Nanobody variants against a halobacterial ester cyclase

The target was an ester cyclase from Halobacteria: MTDTTTRSDGAELAQRLIEEVWSKGQLEVIDEIVSEDYVDYFAGEPNVRGREGLKEYVTETRESFPDFGKDIEGLVVNGDSVALRFTATGTHEGEYGGIEPTGKEISFAGSIFFHIDDGEITATYESADMLGLMEQLDAV

The starting binder was a 115-residue nanobody: QVQLQESGGGLVQAGGSLRLSCAASGSLKFNNQWTWYRQAPGKQREWVATMILNFLLQYASSVEGRFTLSRDNAKNTVYLQMNSLKPEDTAVYYCNLRKAGTDYWGQGTQVTVSS

A model of the two together, with the target as the first chain:
Amino acid sequence: MTDTTTRSDGAELAQRLIEEVWSKGQLEVIDEIVSEDYVDYFAGEPNVRGREGLKEYVTETRESFPDFGKDIEGLVVNGDSVALRFTATGTHEGEYGGIEPTGKEISFAGSIFFHIDDGEITATYESADMLGLMEQLDAV
Amino acid sequence: QVQLQESGGGLVQAGGSLRLSCAASGSLKFNNQWTWYRQAPGKQREWVATMILNFLLQYASSVEGRFTLSRDNAKNTVYLQMNSLKPEDTAVYYCNLRKAGTDYWGQGTQVTVSS
């Protein structure tokens, strides 16, 4: 039996997180697609826990970059795993990591590996060019 | 709203190690910057190390290679592991959290390195 529903659902879940949540700020989608036990790992370290933690993380990022968006550059699915590469963009209009707004437009690349279980995202493993971002903000 | 409590200071011989902790009360947000400062008697407060956005790490040249920042998200705590301590490291160490334009400070913890 080919599990095309699981493969399709995984890609759709990942796309909705990127496009609806991160790029549009639609936080209620988190309750639909993200597990209560969700954890985000950034560069190998635990970063965000739970649905409410993710909502806060998205909210704070979009306060710093109100037009924040991620464009999916490629996506692959294998079973309960999804991987994608993205380009993130935004304009630095709020305090970010202690850096006062610079008004600069930023762009940086990254990737996310998703683990899907029981139709929900249970983990994300994210890496992104944060040094490049900080250089664009003249913070390093 | 956020309160910081440093701990882990004390007296240690040169070459020894200490681990400082800075525990936060209340809800931590993610768009923040954690910084350790230190102040020796009669000197200005100096920057020691910074963690930006919970993972970008920077160190003062005088401590790089000897001190290491880390974080335990489950305990809302950041750590400063201090190895190969020198008498020049003797100071009160302060933890600072900057988030949403506000600085929160701990009370400080004394580190004394005897020769």

The site included a target helix carrying E56, Y57 and E60, strand residues F42 and V48, the loop from E95 to E100, and the helical methionines M130 and M134. At the start, the binder's CDR1 reached from the E60 helix to the loop, CDR2 met the loop and the methionines, and CDR3 paired with the loop's glutamates.

All structures and binding outcomes here were computed, not measured. Numbering is sequential along each chain and follows no antibody scheme.

Variant 1. The edit was F to I at position 30, in CDR1, where the ring lay against target V48, G53, E56 and Y57 and the backbone hydrogen-bonded to E60. The predicted binding verdict was unfavorable, and the starting design remained the incumbent, the best so far. The variant could not be placed reliably, but a shorter, branched side chain may have filled this particular spot poorly.

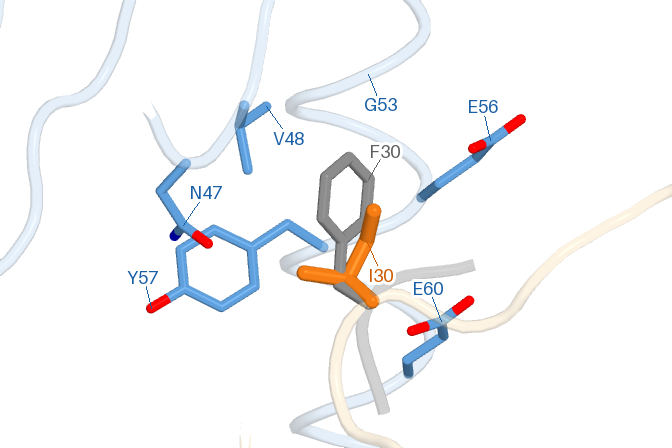
F to I at position 30 near target V48, E56 and Y57, with the old side chain gray, the new one orange and target residues blue. These views use one predicted model apiece and draw its polar contacts as dashes; the text counts only contacts that most of the models share.

Variant 2. The edit was Q to V at position 33, in CDR1, whose glutamine hydrogen-bonded to the backbone of target G97. The modeled complex suggested tighter binding, and this became the incumbent. Valine rested against G97, while binder N31 lost its packing against target E60. Glycine leaves the main chain exposed, which plausibly suited a compact nonpolar neighbor.

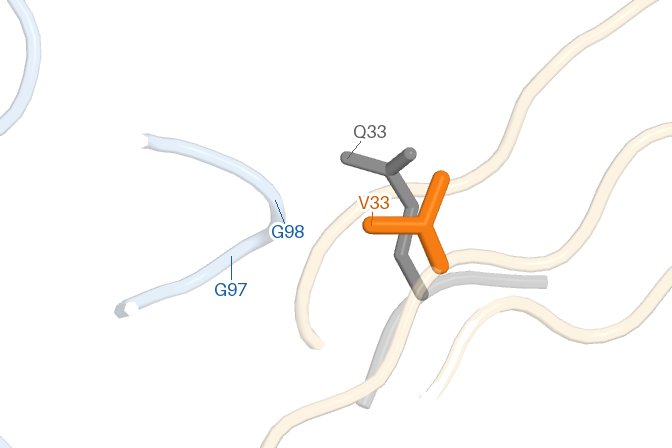
Q to V at position 33, with target G97 and G98.

Variant 3. The edit was N to L at position 31, in CDR1. The asparagine touched target Y96 and hydrogen-bonded to the backbone of E95 and G97, while its own backbone bonded to E60. Relative to the incumbent, this was predicted to be a far poorer binder and was dropped. No dependable pose emerged, but leucine probably fit badly where a small polar group had met the loop's backbone.

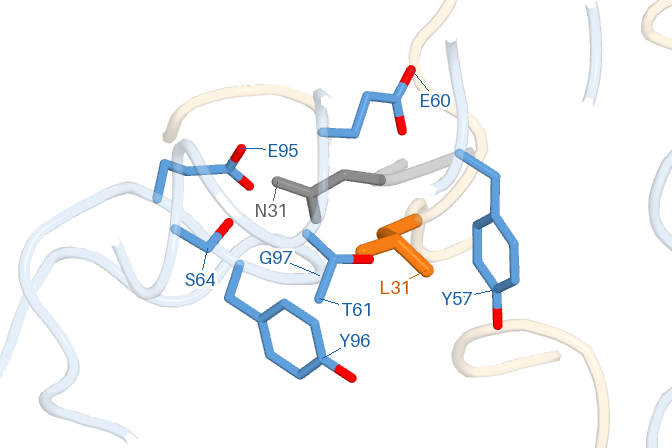
N to L at position 31, with target E60, E95, Y96 and G97.

Variant 4. The edit was F to A at position 55, in CDR2, where the ring leaned on target M130. Per the model, it probably lowered affinity sharply, so phenylalanine stayed. The new contacts were uncertain, though removing the ring presumably left a hydrophobic patch uncovered.

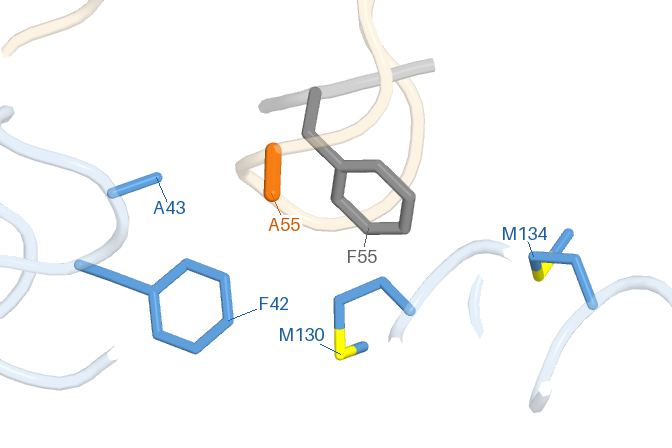
F to A at position 55, with target F42, M130 and M134.

Variant 5. The edits were N to D at position 32, in CDR1, and G to K at position 101, in CDR3; neither old residue held a persistent target contact in the incumbent. The computed verdict was neutral, and neither was kept. The aspartate made no lasting contact and the lysine only grazed target E95. The pose shifted, however: binder K29 left target E60 for V48, and binder F30 left target V48 and E56 for F42 and N47. Gains and losses may have canceled.

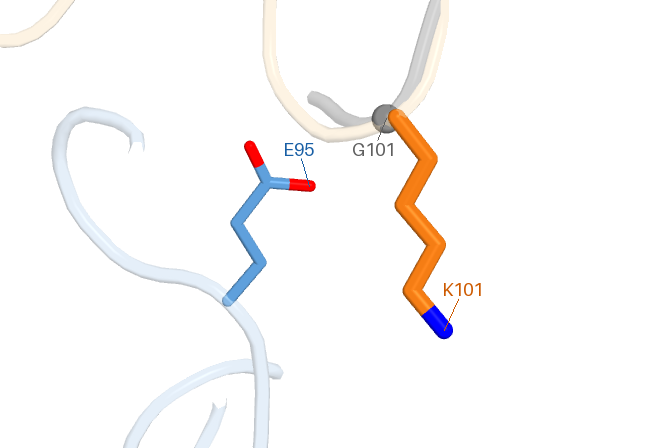
G to K at position 101 near target E95, with the old binder laid onto the new pose.

Variant 6. The edit was F to Y at position 30, whose ring contacted target V48, E56, Y57 and E60. The modeled complex suggested looser binding, and the incumbent stood. Tyrosine kept those contacts, but binder N31 traded its hydrogen bonds for one to target T61 and a main-chain bond with G97, and binder A100 gained a backbone bond to target E95. Accommodating the hydroxyl may have disturbed the neighboring asparagine.

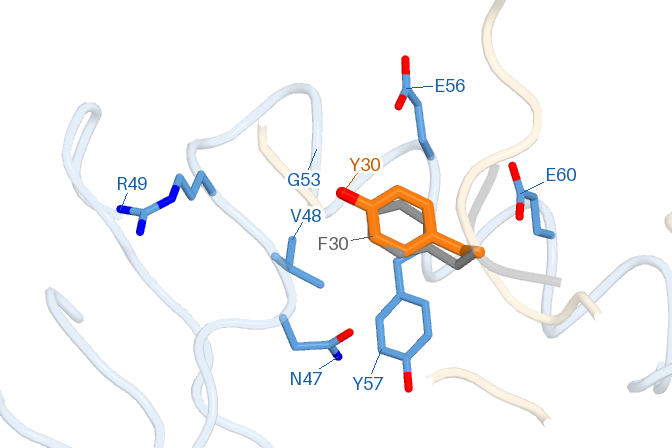
F to Y at position 30, with target V48, E56, Y57 and E60.

Variant 7. The edit was G to K at position 101 alone, replacing a glycine without a stable partner. The result was predicted to be an equivalent binder and was not retained. Lysine found no consistent contact either, suggesting that a positive charge merely near the acidic loop added little.

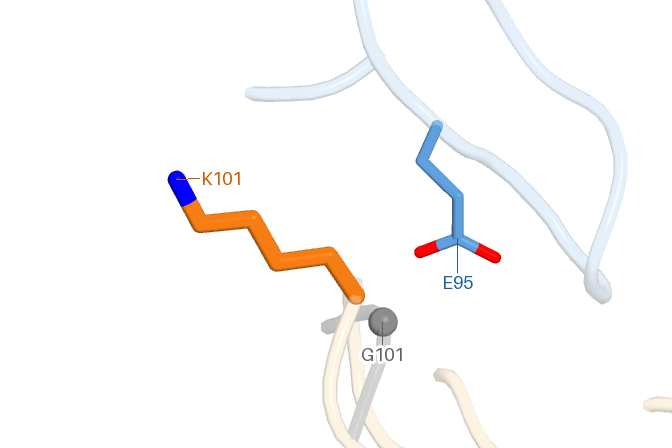
G to K at position 101, with target E95.

Variant 8. The edit was I to H at position 52, in CDR2, where isoleucine sat against target G97. Per the model, affinity probably fell, so isoleucine stayed. Histidine contacted target M134 instead, apparently a poor exchange for an aliphatic contact with the loop.

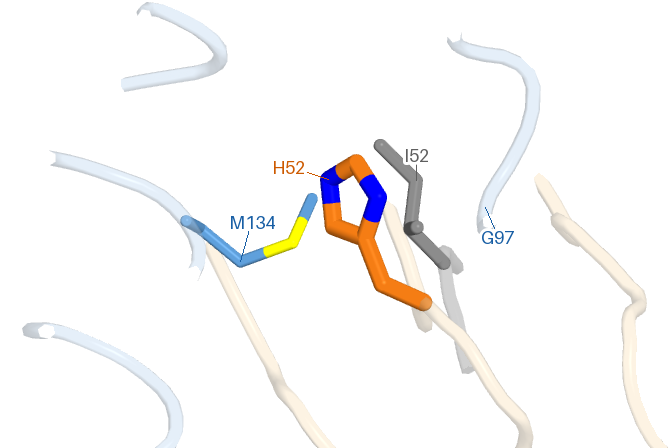
I to H at position 52, with target G97 and M134.

Variant 9. The edits were L to Y at position 53, in CDR2, and G to A at position 101. The leucine touched target Y96 and G97, while the glycine had no regular partner. The predicted verdict was strongly unfavorable, and both were discarded. The complex was too uncertain to read. Tyrosine may have crowded the loop, or alanine restricted the CDR3 backbone, but neither edit was tested alone.

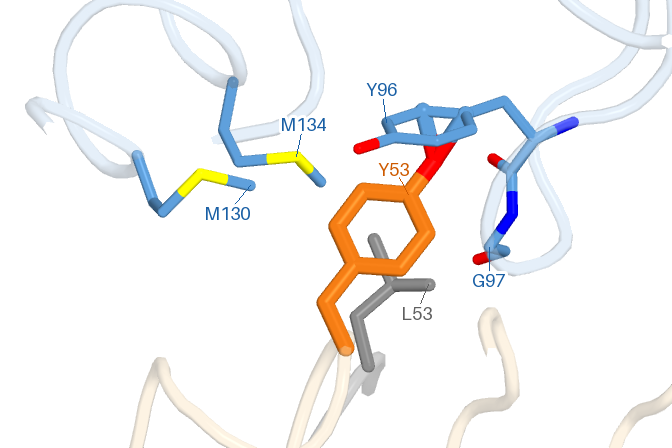
L to Y at position 53, with target Y96, G97, M130 and M134.

Variant 10. The edit was N to V at position 31, where asparagine touched target Y96 and hydrogen-bonded with E60, E95 and G97. The modeling suggested much looser binding, and the incumbent held. There was no trustworthy placement. Valine is close to asparagine in size, so, taken with leucine, it pointed to lost polarity more than added bulk.

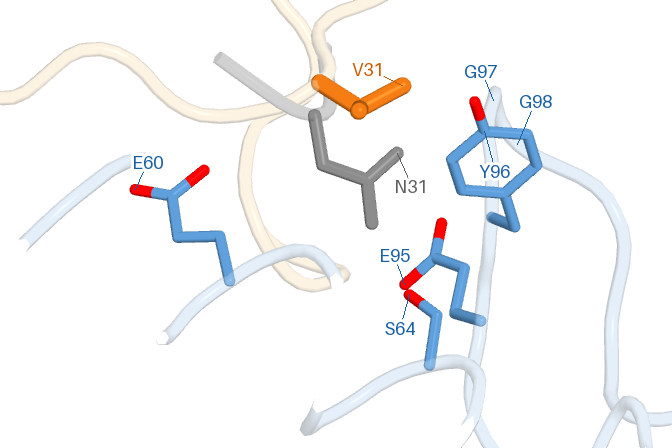
N to V at position 31, laid onto the earlier design's pose, with target E60, E95, Y96 and G97.

Variant 11. The edits were K to F at position 29, in CDR1, and L to M at position 56, in CDR2. The lysine lay against target E60 and the leucine against M134. Together they made a better predicted binder, which became the incumbent. Phenylalanine only brushed E60, and methionine kept the M134 contact. These contacts did not explain the gain, and neither edit could be credited separately.

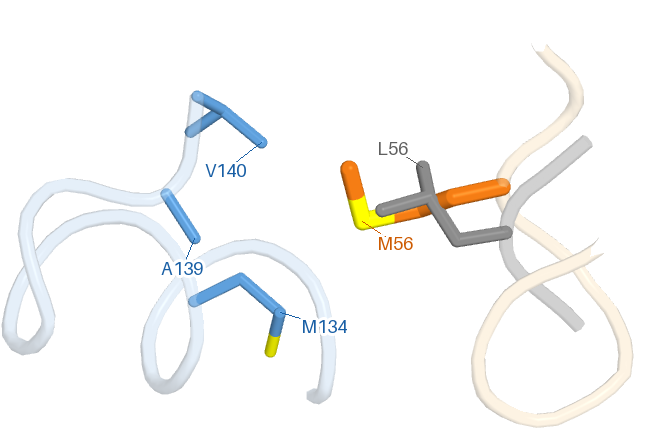
L to M at position 56, with target M134, A139 and V140.

Variant 12. The edit was L to V at position 28, a CDR1 residue with no sustained target contact. Per the model, it probably boosted affinity greatly, and it was carried forward. Valine itself just skimmed target N47, but binder F29 now settled against target V48, E56 and Y57. Binder N31 lost a hydrogen bond to target G97, and binder L53 came away from target Y96 and G97. The benefit was likely indirect, with the smaller residue letting CDR1 seat the adjacent ring.

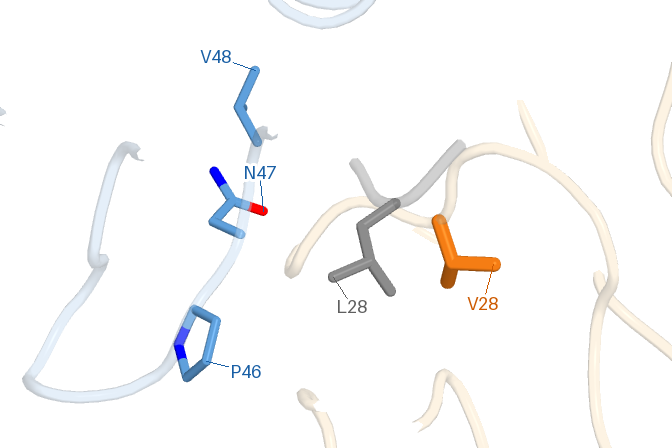
L to V at position 28, with target P46, N47 and V48.

Variant 13. The edit was F to H at position 29, whose ring now covered target V48, E56, Y57 and E60. The computed verdict was unfavorable, and phenylalanine stayed. Histidine kept Y57 and hydrogen-bonded to the backbone of target N47, but gave up the other packing, and binder N31 lost its main-chain bond with target G97. The smaller, more polar ring seemed to cover this surface less well.

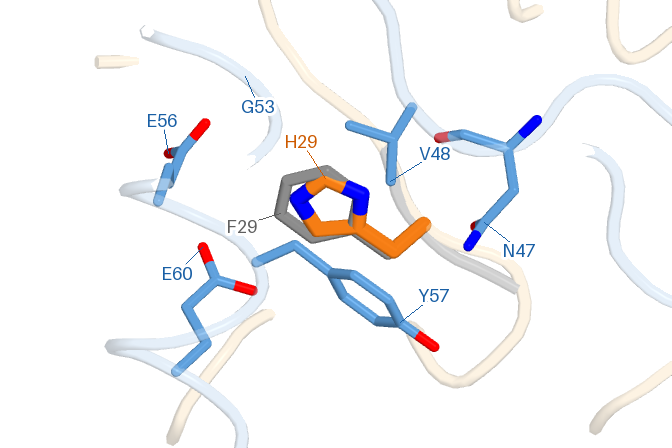
F to H at position 29, with target N47, V48, E56, Y57 and E60.

Variant 14. The edit was N to S at position 31, which by now touched target Y96 and shared a main-chain hydrogen bond with G97. The modeled complex suggested essentially unchanged binding, so the incumbent remained. Serine kept Y96 but lost the G97 bond, while binder N32 gained a hydrogen bond to target E60. A small polar residue may have sufficed, although leucine and valine had been tested when the asparagine side chain was more engaged.

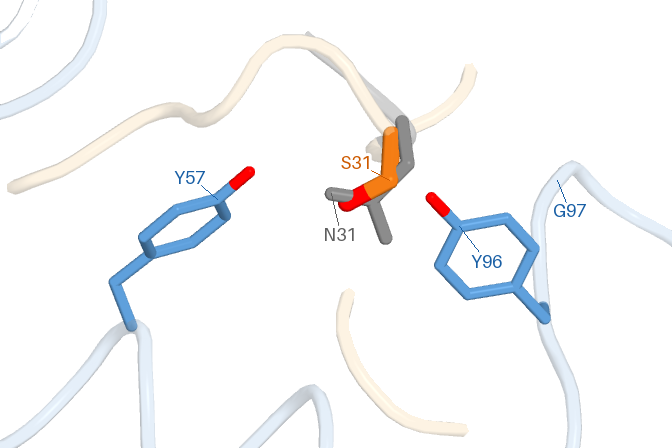
N to S at position 31, with target Y57, Y96 and G97.

Variant 15. The edit was F to Y at position 29, again replacing the ring against target V48, E56, Y57 and E60. Relative to the incumbent, it gave an equivalent predicted binder and was not adopted. Tyrosine kept that packing, reached target N47, and hydrogen-bonded to E56 and the G53 backbone. Binder S27 lost its own bond to target E56, which may have offset the additions.

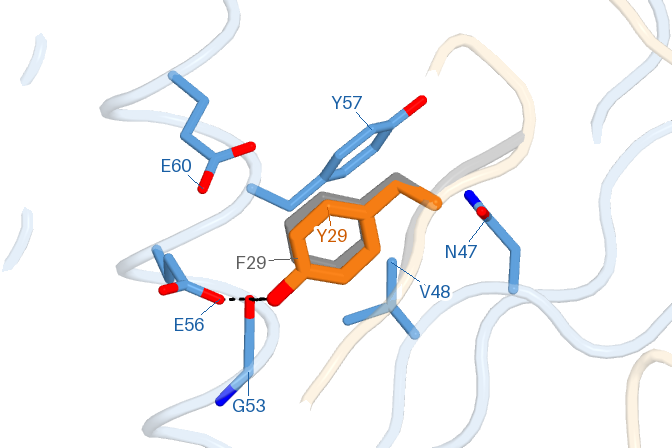
F to Y at position 29, with target N47, G53, E56 and Y57.

Variant 16. The edit was F to Y at position 30, whose ring now lay against target F42, N47, Y57 and M130, with a backbone bond to N47. Per the model, affinity probably did not change, and phenylalanine was retained. Tyrosine kept everything except the Y57 contact. This edit had been unfavorable in variant 6, so the ring's new location appeared more forgiving.

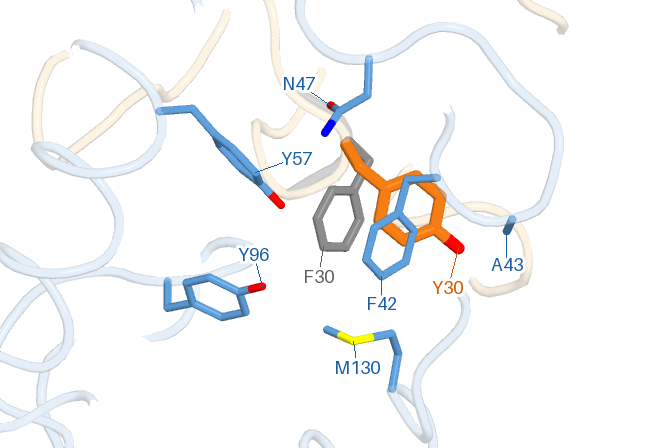
F to Y at position 30, with target F42, N47, Y57 and M130.

Variant 17. The edits were F to I at position 30 and N to D at position 31. The phenylalanine contacted target F42, N47, Y57 and M130, and the asparagine Y96 and G97. The predicted verdict was neutral, and neither was kept. Isoleucine held only F42 and N47, while aspartate preserved the asparagine's contacts. Binder L53 picked up target M130 and the binder's framework N73 reached target P46, perhaps compensating for the missing ring.

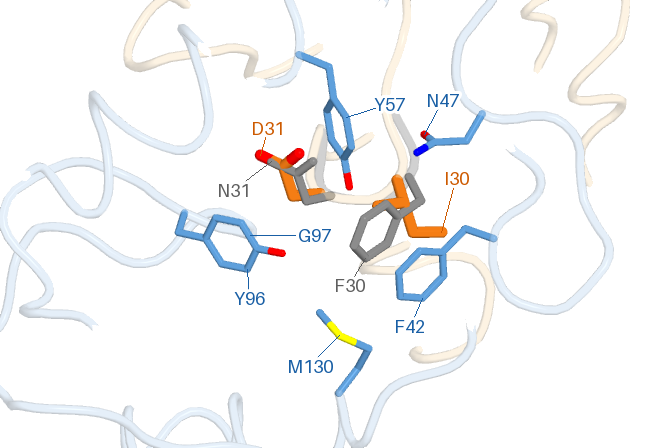
F to I at position 30 and N to D at position 31, with target F42, N47, Y96 and G97.

The best design overall was variant 12: QVQLQESGGGLVQAGGSLRLSCAASGSVFFNNVWTWYRQAPGKQREWVATMILNFMLQYASSVEGRFTLSRDNAKNTVYLQMNSLKPEDTAVYYCNLRKAGTDYWGQGTQVTVSS

It carried L to V at position 28, K to F at position 29, Q to V at position 33 and L to M at position 56. It was predicted to bind far better than the start, with a confidently modeled interface.

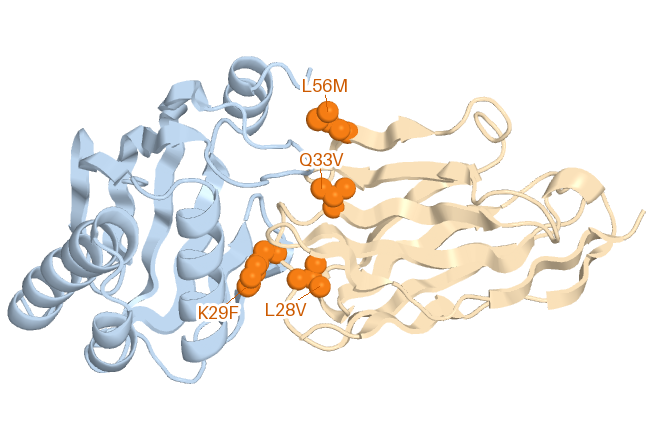
The final complex, with the target pale blue, the binder pale orange and side chains that differ from the start as orange spheres.

For this target, the predictions favored a CDR1 with phenylalanine or tyrosine, rather than histidine, at position 29, against target V48, E56, Y57 and E60, and valine rather than leucine at 28. Position 30 preferred phenylalanine while it occupied that surface, but beside target F42 it accepted tyrosine, or isoleucine alongside aspartate at 31. Position 31, against target Y96, was best kept small and polar; leucine and valine were very costly in the earlier setting where they were tried.

Elsewhere, the predictions favored aliphatic side chains at binder positions 33 and 52 against target G97, and hydrophobic L53, F55 and M56 on the binder over target L131, M134 and V140. They argued against histidine at 52, removing the ring at 55, and combining tyrosine at 53 with alanine at 101. CDR3 supplied complementary charge, with salt bridges from binder R98 to target E100 and from binder K99 to target E56 and E60, though neither position was varied and an extra lysine at 101 brought no predicted gain.